# Pairing a minibinder with the strand edge of a DUF4258 protein

An exposed strand edge poses a mixed chemical problem. Its backbone offers hydrogen bonds, but water already satisfies them, and the side chains around it range from greasy to charged. A binder has to line up with that backbone while also suiting the neighbours.

Here the edge belonged to a DUF4258 domain-containing protein from Planctomycetota, and its partner was a 73-residue minibinder. Every structure and effect on binding comes from a prediction model, not a laboratory test.

Target sequence: MQLFQKLKTLVFEERYVIGQHASERLEERGMMEWQAVVGLANGVLLKERLDAQPNPIIEVSQILEDGTRVKAVWSYLGNSGFAKLVTVHYFDEE

Starting binder: SRIDVRIVLESGTVLESVRAQTPKIIVAFVRATLEAAREAGRDDVIALVSVDGGPEIPVTDDEGVAALERRLQ

Computed backbone of the complex, before any changes:
């Protein structure tokens, strides 16, 4: 749970970046980056993978502003101290 | 505006490929990344920054970060 809290704090402090793949996934559905970013605060932690390479990650269930449900993958970039939105998965793609 | 950053090694290996719309966030990210590289003893890390698909601008040191900040103003 500590990684989840750390990443929420970083995002609140505007210390985050959007991965290129995540940006592409959001653009496919016409979603703005800020929608995914604000959704982290009230997200539900699904998994922490502290041993993920190259960086530790969390998987979070988020609701975007338009009500769309996504599984967001966020990582902690140890080299910068920033959170990164790595990708999003839309549940209706199942 | 979309600001893209690729963090690369001089060898051409891409370490990160990220985006933000806020210049302040990108400048802070590039600064922090290059500082961490220096602290780790690396001198082969380059931040390649582009705006709206324009040409990539290499940034490698504190002078480069300051120039980037002025350019994105």
């Amino acid at each position: 749970m500590q990684l989840f809290q750390k990443l929420k704090t970083l995002v609140f402090e505007e210390r985050y970046v959007i991965g290129q793949h995540a940006s592409e996934r959001l653009e496919e559905r016409g979603m703005m980056e800020w929608q995914a970013v604000v959704g982290l605060a009230n997200g539900v932690l699904l998994k922490e993978r502290l041993d993920a390479q190259p960086n530790p990650i969390i998987e979070v269930s988020q609701i975007l502003e338009d009500g769309t449900r996504v599984k967001a993958v966020w990582s902690y970039l140890g080299n910068s101290g920033f959170a990164k939105l790595v990708t999003v998965h839309y549940f209706d793609e199942e | 505006s979309r600001i893209d950053v690729r963090i690369v090694l001089e060898s051409g290996t891409v370490l990160e490929s990220v985006r933000a719309q806020t210049p302040k966030i990108i400048v802070a990210f590039v600064r922090a990344t290059l500082e961490a590289a220096r602290e780790a003893g690396r001198d082969d890390v380059i931040a390649l920054v582009s705006v709206d698909g324009g040409p990539e601008i290499p940034v490698t040191d504190d002078e480069g970060v300051a120039a980037l900040e002025r350019r994105l103003q």

In the starting model, the binder's second strand paired with the target through backbone hydrogen bonds, from binder Ser17 to target Gln20 and from binder Arg19 to target Ile18. The binder's first helix laid its Ile25 and Phe29 across the adjoining surface. Each step made one substitution in the baseline, meaning the best design so far.

## 1. p.Val18Trp

The p.Val18Trp variant was predicted to bind far less avidly than the baseline. Binder Val18, on the pairing strand, had rested against target Val17 and Lys84. With tryptophan there, the model could not place the binder reliably. A plausible reading is that the bulky indole ring did not fit where the backbones need to approach closely.

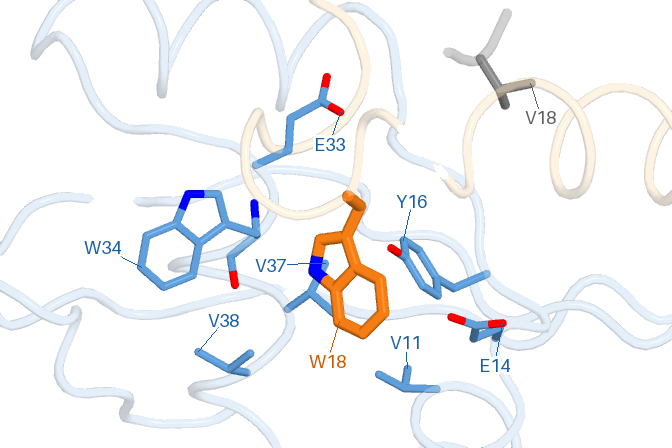
The p.Val18Trp variant laid onto the earlier pose, with the old side chain gray, the new one orange and target residues, including Tyr16, Trp34 and Val37, blue. Here and below, any dashes link polar atoms that lie close in one sampled model; the text follows the consensus of the predictions, so the two can differ.

## 2. p.Ala28Glu

Swapping in p.Ala28Glu was expected to leave a much weaker binder. Ala28, on the binder's first helix, had only grazed target Phe82, and the variant had no trustworthy docking arrangement. A carboxylate may be poorly accommodated beside that aromatic ring, though there were no new contacts to confirm it.

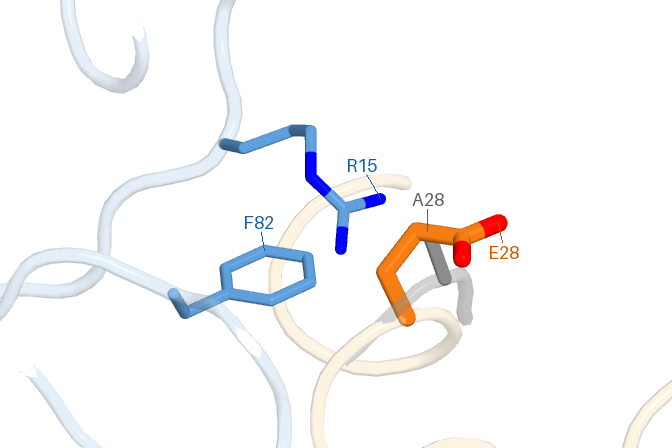
The p.Ala28Glu variant laid onto the earlier pose, with target Arg15 and Phe82.

## 3. p.Glu35Ser

Carrying p.Glu35Ser, the binder was modelled as binding far worse than the baseline. Its Glu35, also on the first helix, had made no consistent contact with the target, yet the serine variant could not be docked with confidence. The contacts do not explain this. Serine favors helices less than glutamate does, so the cost may have been in the binder's own fold.

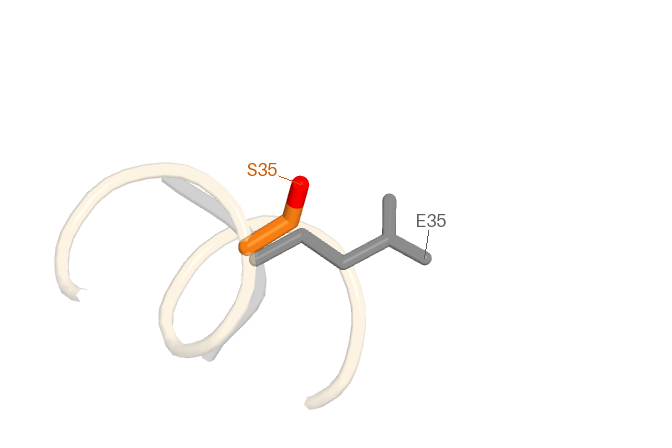
The p.Glu35Ser variant laid onto the earlier pose, with no target residue near enough to draw.

## 4. p.Ala28Arg

The p.Ala28Arg variant was predicted to bind far more avidly, and it became the baseline. Where alanine had merely brushed target Phe82, binder Arg28 lay against the ring and hydrogen-bonded to the backbone of target Glu13.

Arginine seems suited to both jobs, since its long stem can cover a nonpolar surface while its tip donates hydrogen bonds. The glutamate of step 2 could not have donated one to a backbone carbonyl, which may help explain the opposite outcomes.

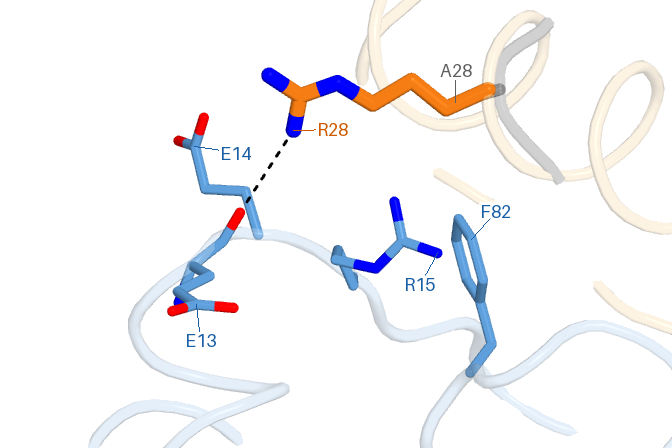
The p.Ala28Arg substitution with target Glu13, Glu14, Arg15 and Phe82.

## 5. p.Ile26Ala

Swapping in p.Ile26Ala gave a stronger predicted binder, and the substitution joined Arg28 in the baseline. Neither isoleucine nor alanine at this first-helix position touched the target consistently, but contacts shifted elsewhere. Binder Arg19 left target Ser23 and Glu27 for a salt bridge with target Glu33, and binder Gln21 settled against target Tyr16 and Ile18.

The benefit was presumably indirect. A smaller side chain may have let the helix and the nearby loop sit differently on the target.

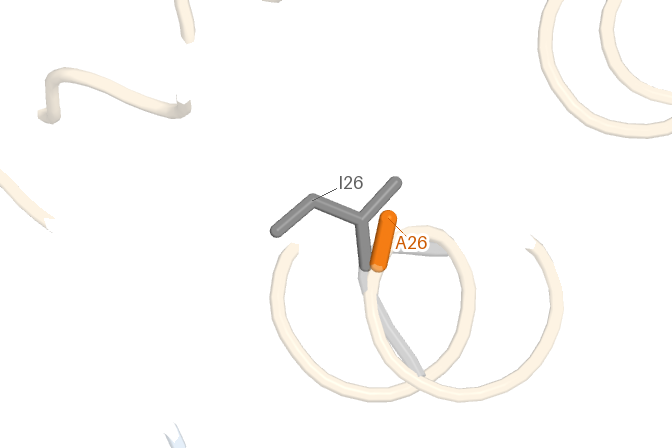
The p.Ile26Ala substitution, with no target residue near enough to draw.

## 6. p.Val18Met

With p.Val18Met, the binder was computed to bind far worse than the baseline. Its Val18 had by now been nestled among target Val17, Ile18 and Lys84. Methionine kept only the Val17 contact, and neighbouring binder Ser17 lost a hydrogen bond to target Gln20. Together with the tryptophan result, this suggests a tight site that suits a compact, strand-favoring side chain.

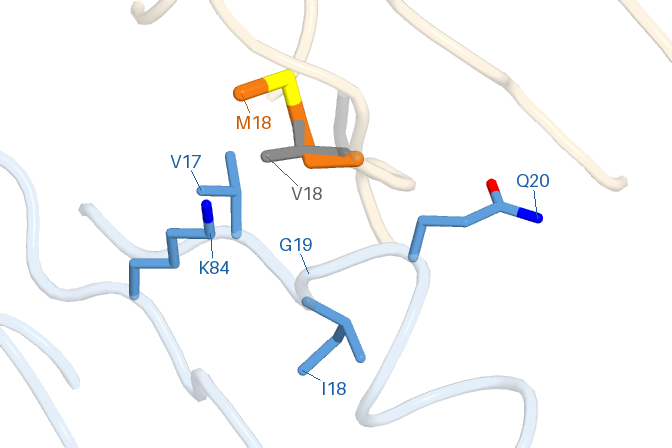
The p.Val18Met substitution with target Val17, Ile18, Gln20 and Lys84.

## 7. p.Ile25Arg

The p.Ile25Arg variant was expected to bind much less avidly than the baseline. Binder Ile25 had leaned from the first helix onto target Glu14 and Tyr16. Arginine stayed against Tyr16, hydrogen-bonded to it and to the Glu14 backbone, and formed a salt bridge with Glu14. Binder Arg19 also regained target Ser23 and Glu27.

However, binder Val18 and Gln21 both came off target Ile18, while binder Arg28 lost its bond to target Glu13 and sat near the like-charged target Arg15. These disturbances apparently outweighed the new polar contacts.

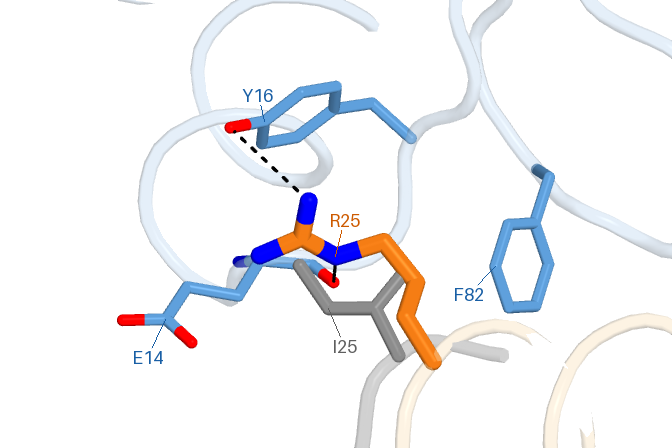
The p.Ile25Arg substitution with target Glu14, Tyr16 and Phe82.

## 8. p.Glu16Asp

Swapping in p.Glu16Asp left an about equally good binder in the prediction, so the baseline stayed. Glu16, on the binder's pairing strand, had touched target Leu77 and formed a salt bridge with target Lys84. The shorter aspartate kept the bridge but no longer reached Leu77, and binder Val18 lost touch with target Ile18. Neither loss seemed to matter much here.

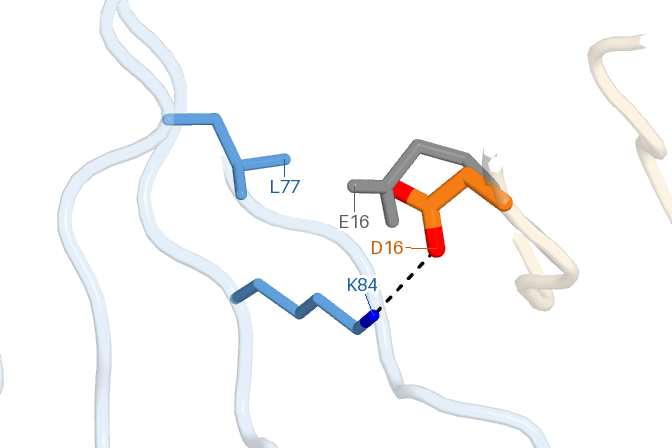
The p.Glu16Asp substitution with target Leu77 and Lys84.

## 9. p.Gln21Ala

Carrying p.Gln21Ala, the binder was predicted to bind like the baseline, which was kept. From a binder loop, Gln21 had contacted target Tyr16 and Ile18 and hydrogen-bonded to target Glu33. Alanine retained only Tyr16, and binder Arg28 drew near target Arg15. The glutamine's hydrogen bond was probably worth little, as is common where water can take its place.

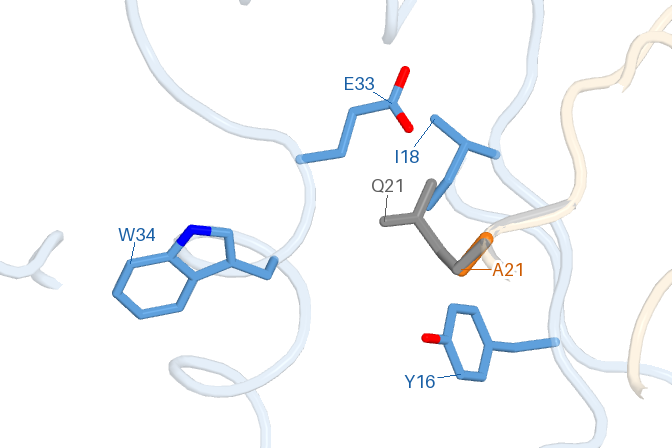
The p.Gln21Ala substitution with target Tyr16, Ile18, Glu33 and Trp34.

## 10. p.Phe29Leu

The p.Phe29Leu variant was modelled as binding less avidly than the baseline. Phe29, on the binder's first helix, had spanned a largely hydrophobic patch made of target Val17, Leu77, Ser80 and Phe82. Leucine held on to Val17 and Phe82 but missed Leu77 and Ser80. Though suitably greasy, it appeared too small to cover the patch.

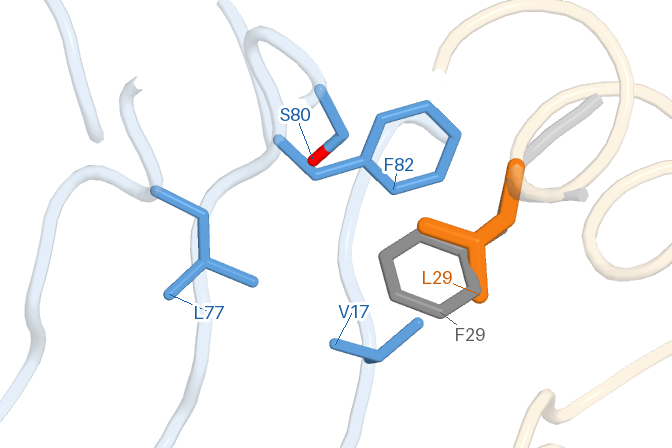
The p.Phe29Leu substitution with target Val17, Leu77, Ser80 and Phe82.

## 11. p.Phe29Met

Swapping in p.Phe29Met was expected to leave a weaker binder than the baseline. Like leucine, methionine reached target Val17 and Phe82 but gave up Leu77 and Ser80. A long, flexible chain was apparently no replacement for the broad, flat face of a ring.

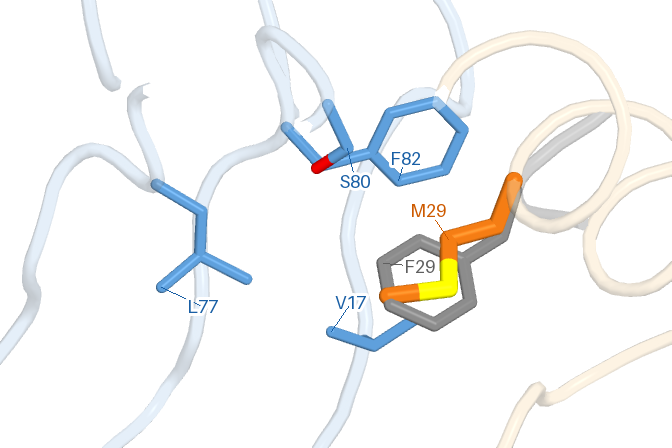
The p.Phe29Met substitution with target Val17, Leu77, Ser80 and Phe82.

## 12. p.Phe29Ile

With p.Phe29Ile, the binder was predicted to bind far worse than the baseline. Isoleucine also kept only target Val17 and Phe82, so the contacts do not account for the larger penalty. Its branch next to the backbone may have been awkward in the helix, adding to the cost of losing the ring.

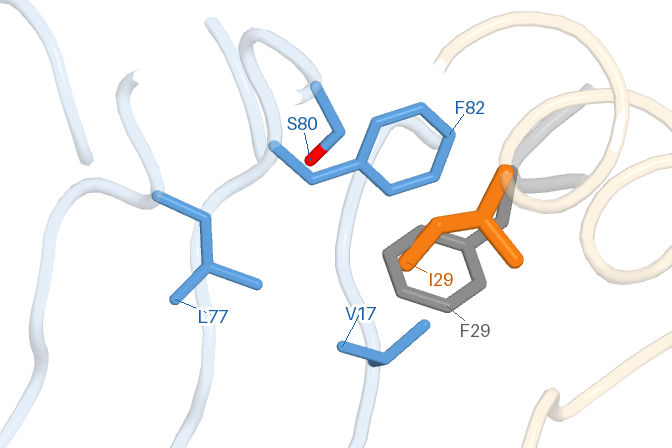
The p.Phe29Ile substitution with target Val17, Leu77, Ser80 and Phe82.

## 13. p.Glu16Met

The p.Glu16Met variant was computed to bind about as well as the baseline and was not carried forward. Methionine preserved the contact with target Leu77 and gave up the salt bridge to target Lys84, the reverse of aspartate in step 8. Neither interaction looked essential while the other remained.

Binder Phe29 also slipped off target Ser80, hinting that losing Ser80 was not the main trouble in steps 10 to 12.

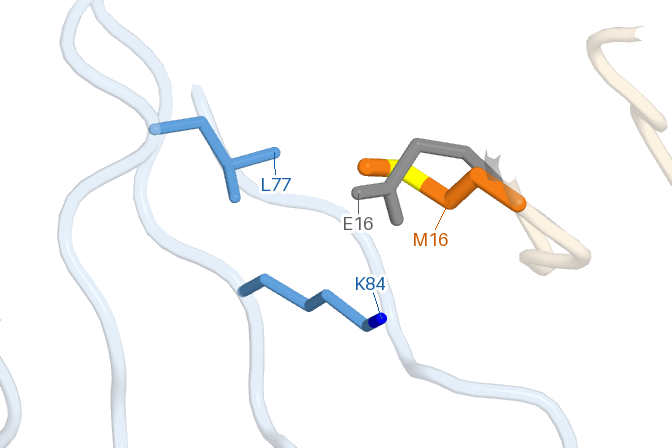
The p.Glu16Met substitution with target Leu77 and Lys84.

## 14. p.Ala36Ser

Swapping in p.Ala36Ser left predicted binding about the same, and the baseline stood. Ala36, further along the binder's first helix, had only skimmed target Asn79. Serine sat against that loop residue and hydrogen-bonded to its backbone. At the rim of an interface, such a bond may do little more than replace one made with water.

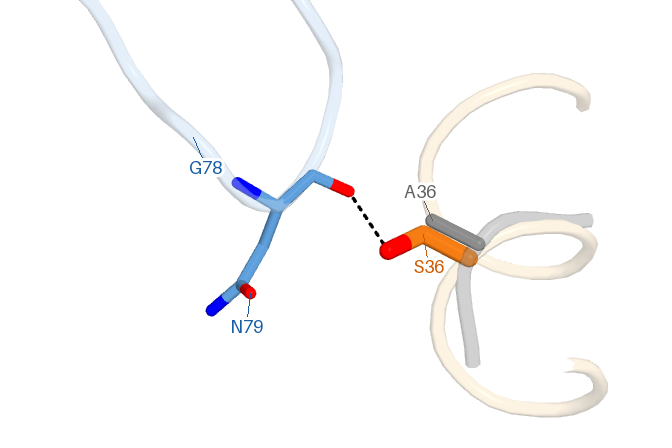
The p.Ala36Ser substitution with target Gly78 and Asn79.

## 15. p.Ile25Lys

Carrying p.Ile25Lys, the binder was expected to bind far worse than the baseline. Lysine kept isoleucine's contacts with target Glu14 and Tyr16, adding a salt bridge to the former and a hydrogen bond to the latter. Binder Arg19 gained a hydrogen bond to target Ser23.

As in step 7, though, binder Val18 left target Ile18 and binder Arg28 lost its hold on the target Glu13 backbone. A long positive side chain one helical turn from Arg28 may repel or displace it.

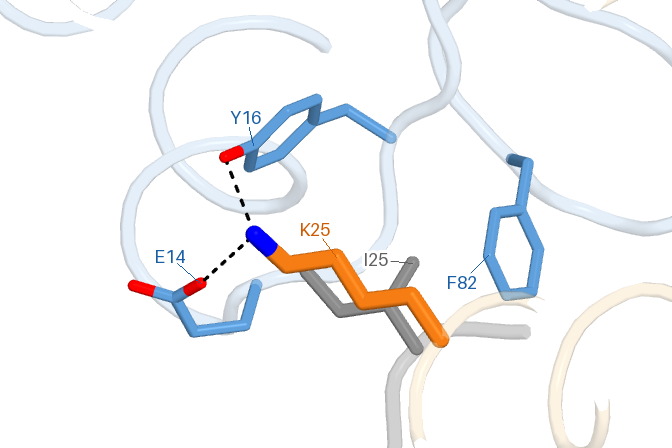
The p.Ile25Lys substitution with target Glu14, Tyr16 and Phe82.

## 16. p.Ala32Glu

The p.Ala32Glu variant was predicted to bind about as well as the baseline and was not adopted. Ala32, on the binder's first helix, had rested on target Ser80. Glutamate traded that contact for a salt bridge with target Arg15, which now also lay close to binder Arg28. The attraction may have been offset by repulsion between the arginines and by the lost contact.

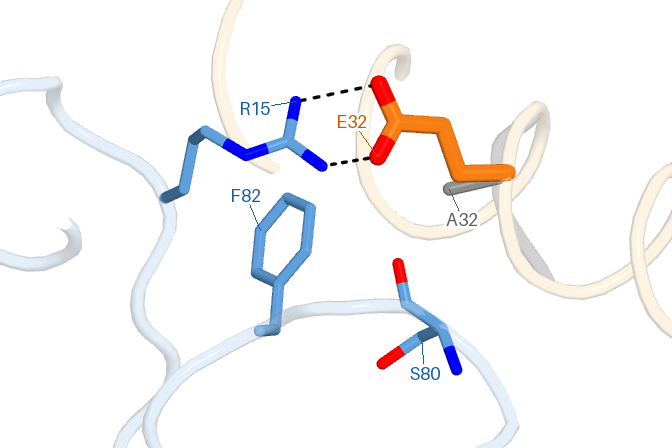
The p.Ala32Glu substitution with target Arg15, Ser80 and Phe82.

## 17. p.Thr33His

Swapping in p.Thr33His gave an about equally good binder in the model, leaving the baseline unchanged. Binder Thr33, on the first helix, had lightly brushed target Asn79 and Ser80. Histidine pressed against Ser80 and hydrogen-bonded to it, while binder Phe29 lost its own contact there. One side chain seems simply to have taken over from another.

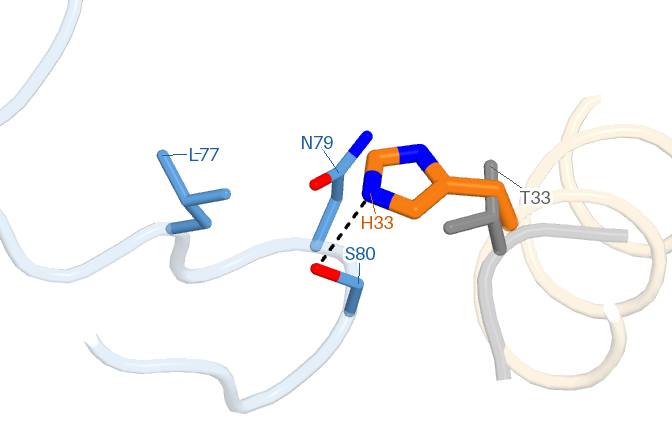
The p.Thr33His substitution with target Leu77, Asn79 and Ser80.

## The resulting design

The best design was p.Ile26Ala + p.Ala28Arg. It had a confidently modelled interface and was predicted to bind far better than the starting binder.

Final binder: SRIDVRIVLESGTVLESVRAQTPKIAVRFVRATLEAAREAGRDDVIALVSVDGGPEIPVTDDEGVAALERRLQ

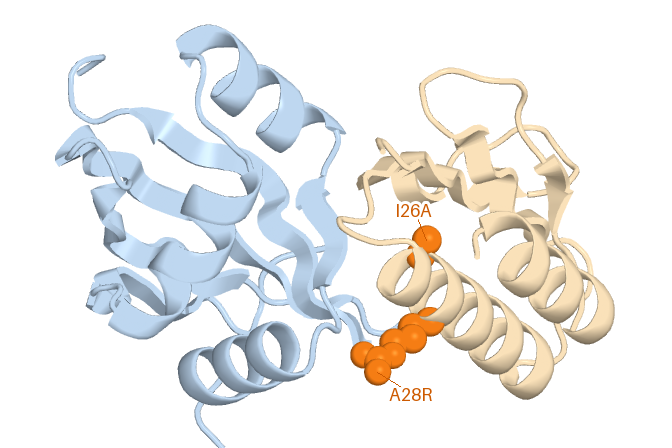
The whole final complex, with the target pale blue, the binder pale orange and the side chains of binder Ala26 and Arg28 as orange spheres.

## What this target wants from a binder

The predictions favored a binder strand paired with the backbone of target Ile18 and Gln20, with a compact valine at binder position 18. On the helix, they favored nonpolar Ile25 against target Glu14 and Tyr16, the aromatic ring of Phe29 across target Val17, Leu77 and Phe82, and Arg28 reaching over target Phe82 to the Glu13 backbone. Away from direct contact, alanine was preferred to isoleucine at binder position 26, and glutamate to serine at 35.

Binder positions 16, 21, 32, 33 and 36 tolerated the substitutions tried, but new polar contacts around this rim brought no clear predicted gain. In the binder, the models argued against larger side chains at 18, positive charge at 25, glutamate at 28 and aliphatic replacements for the ring at 29.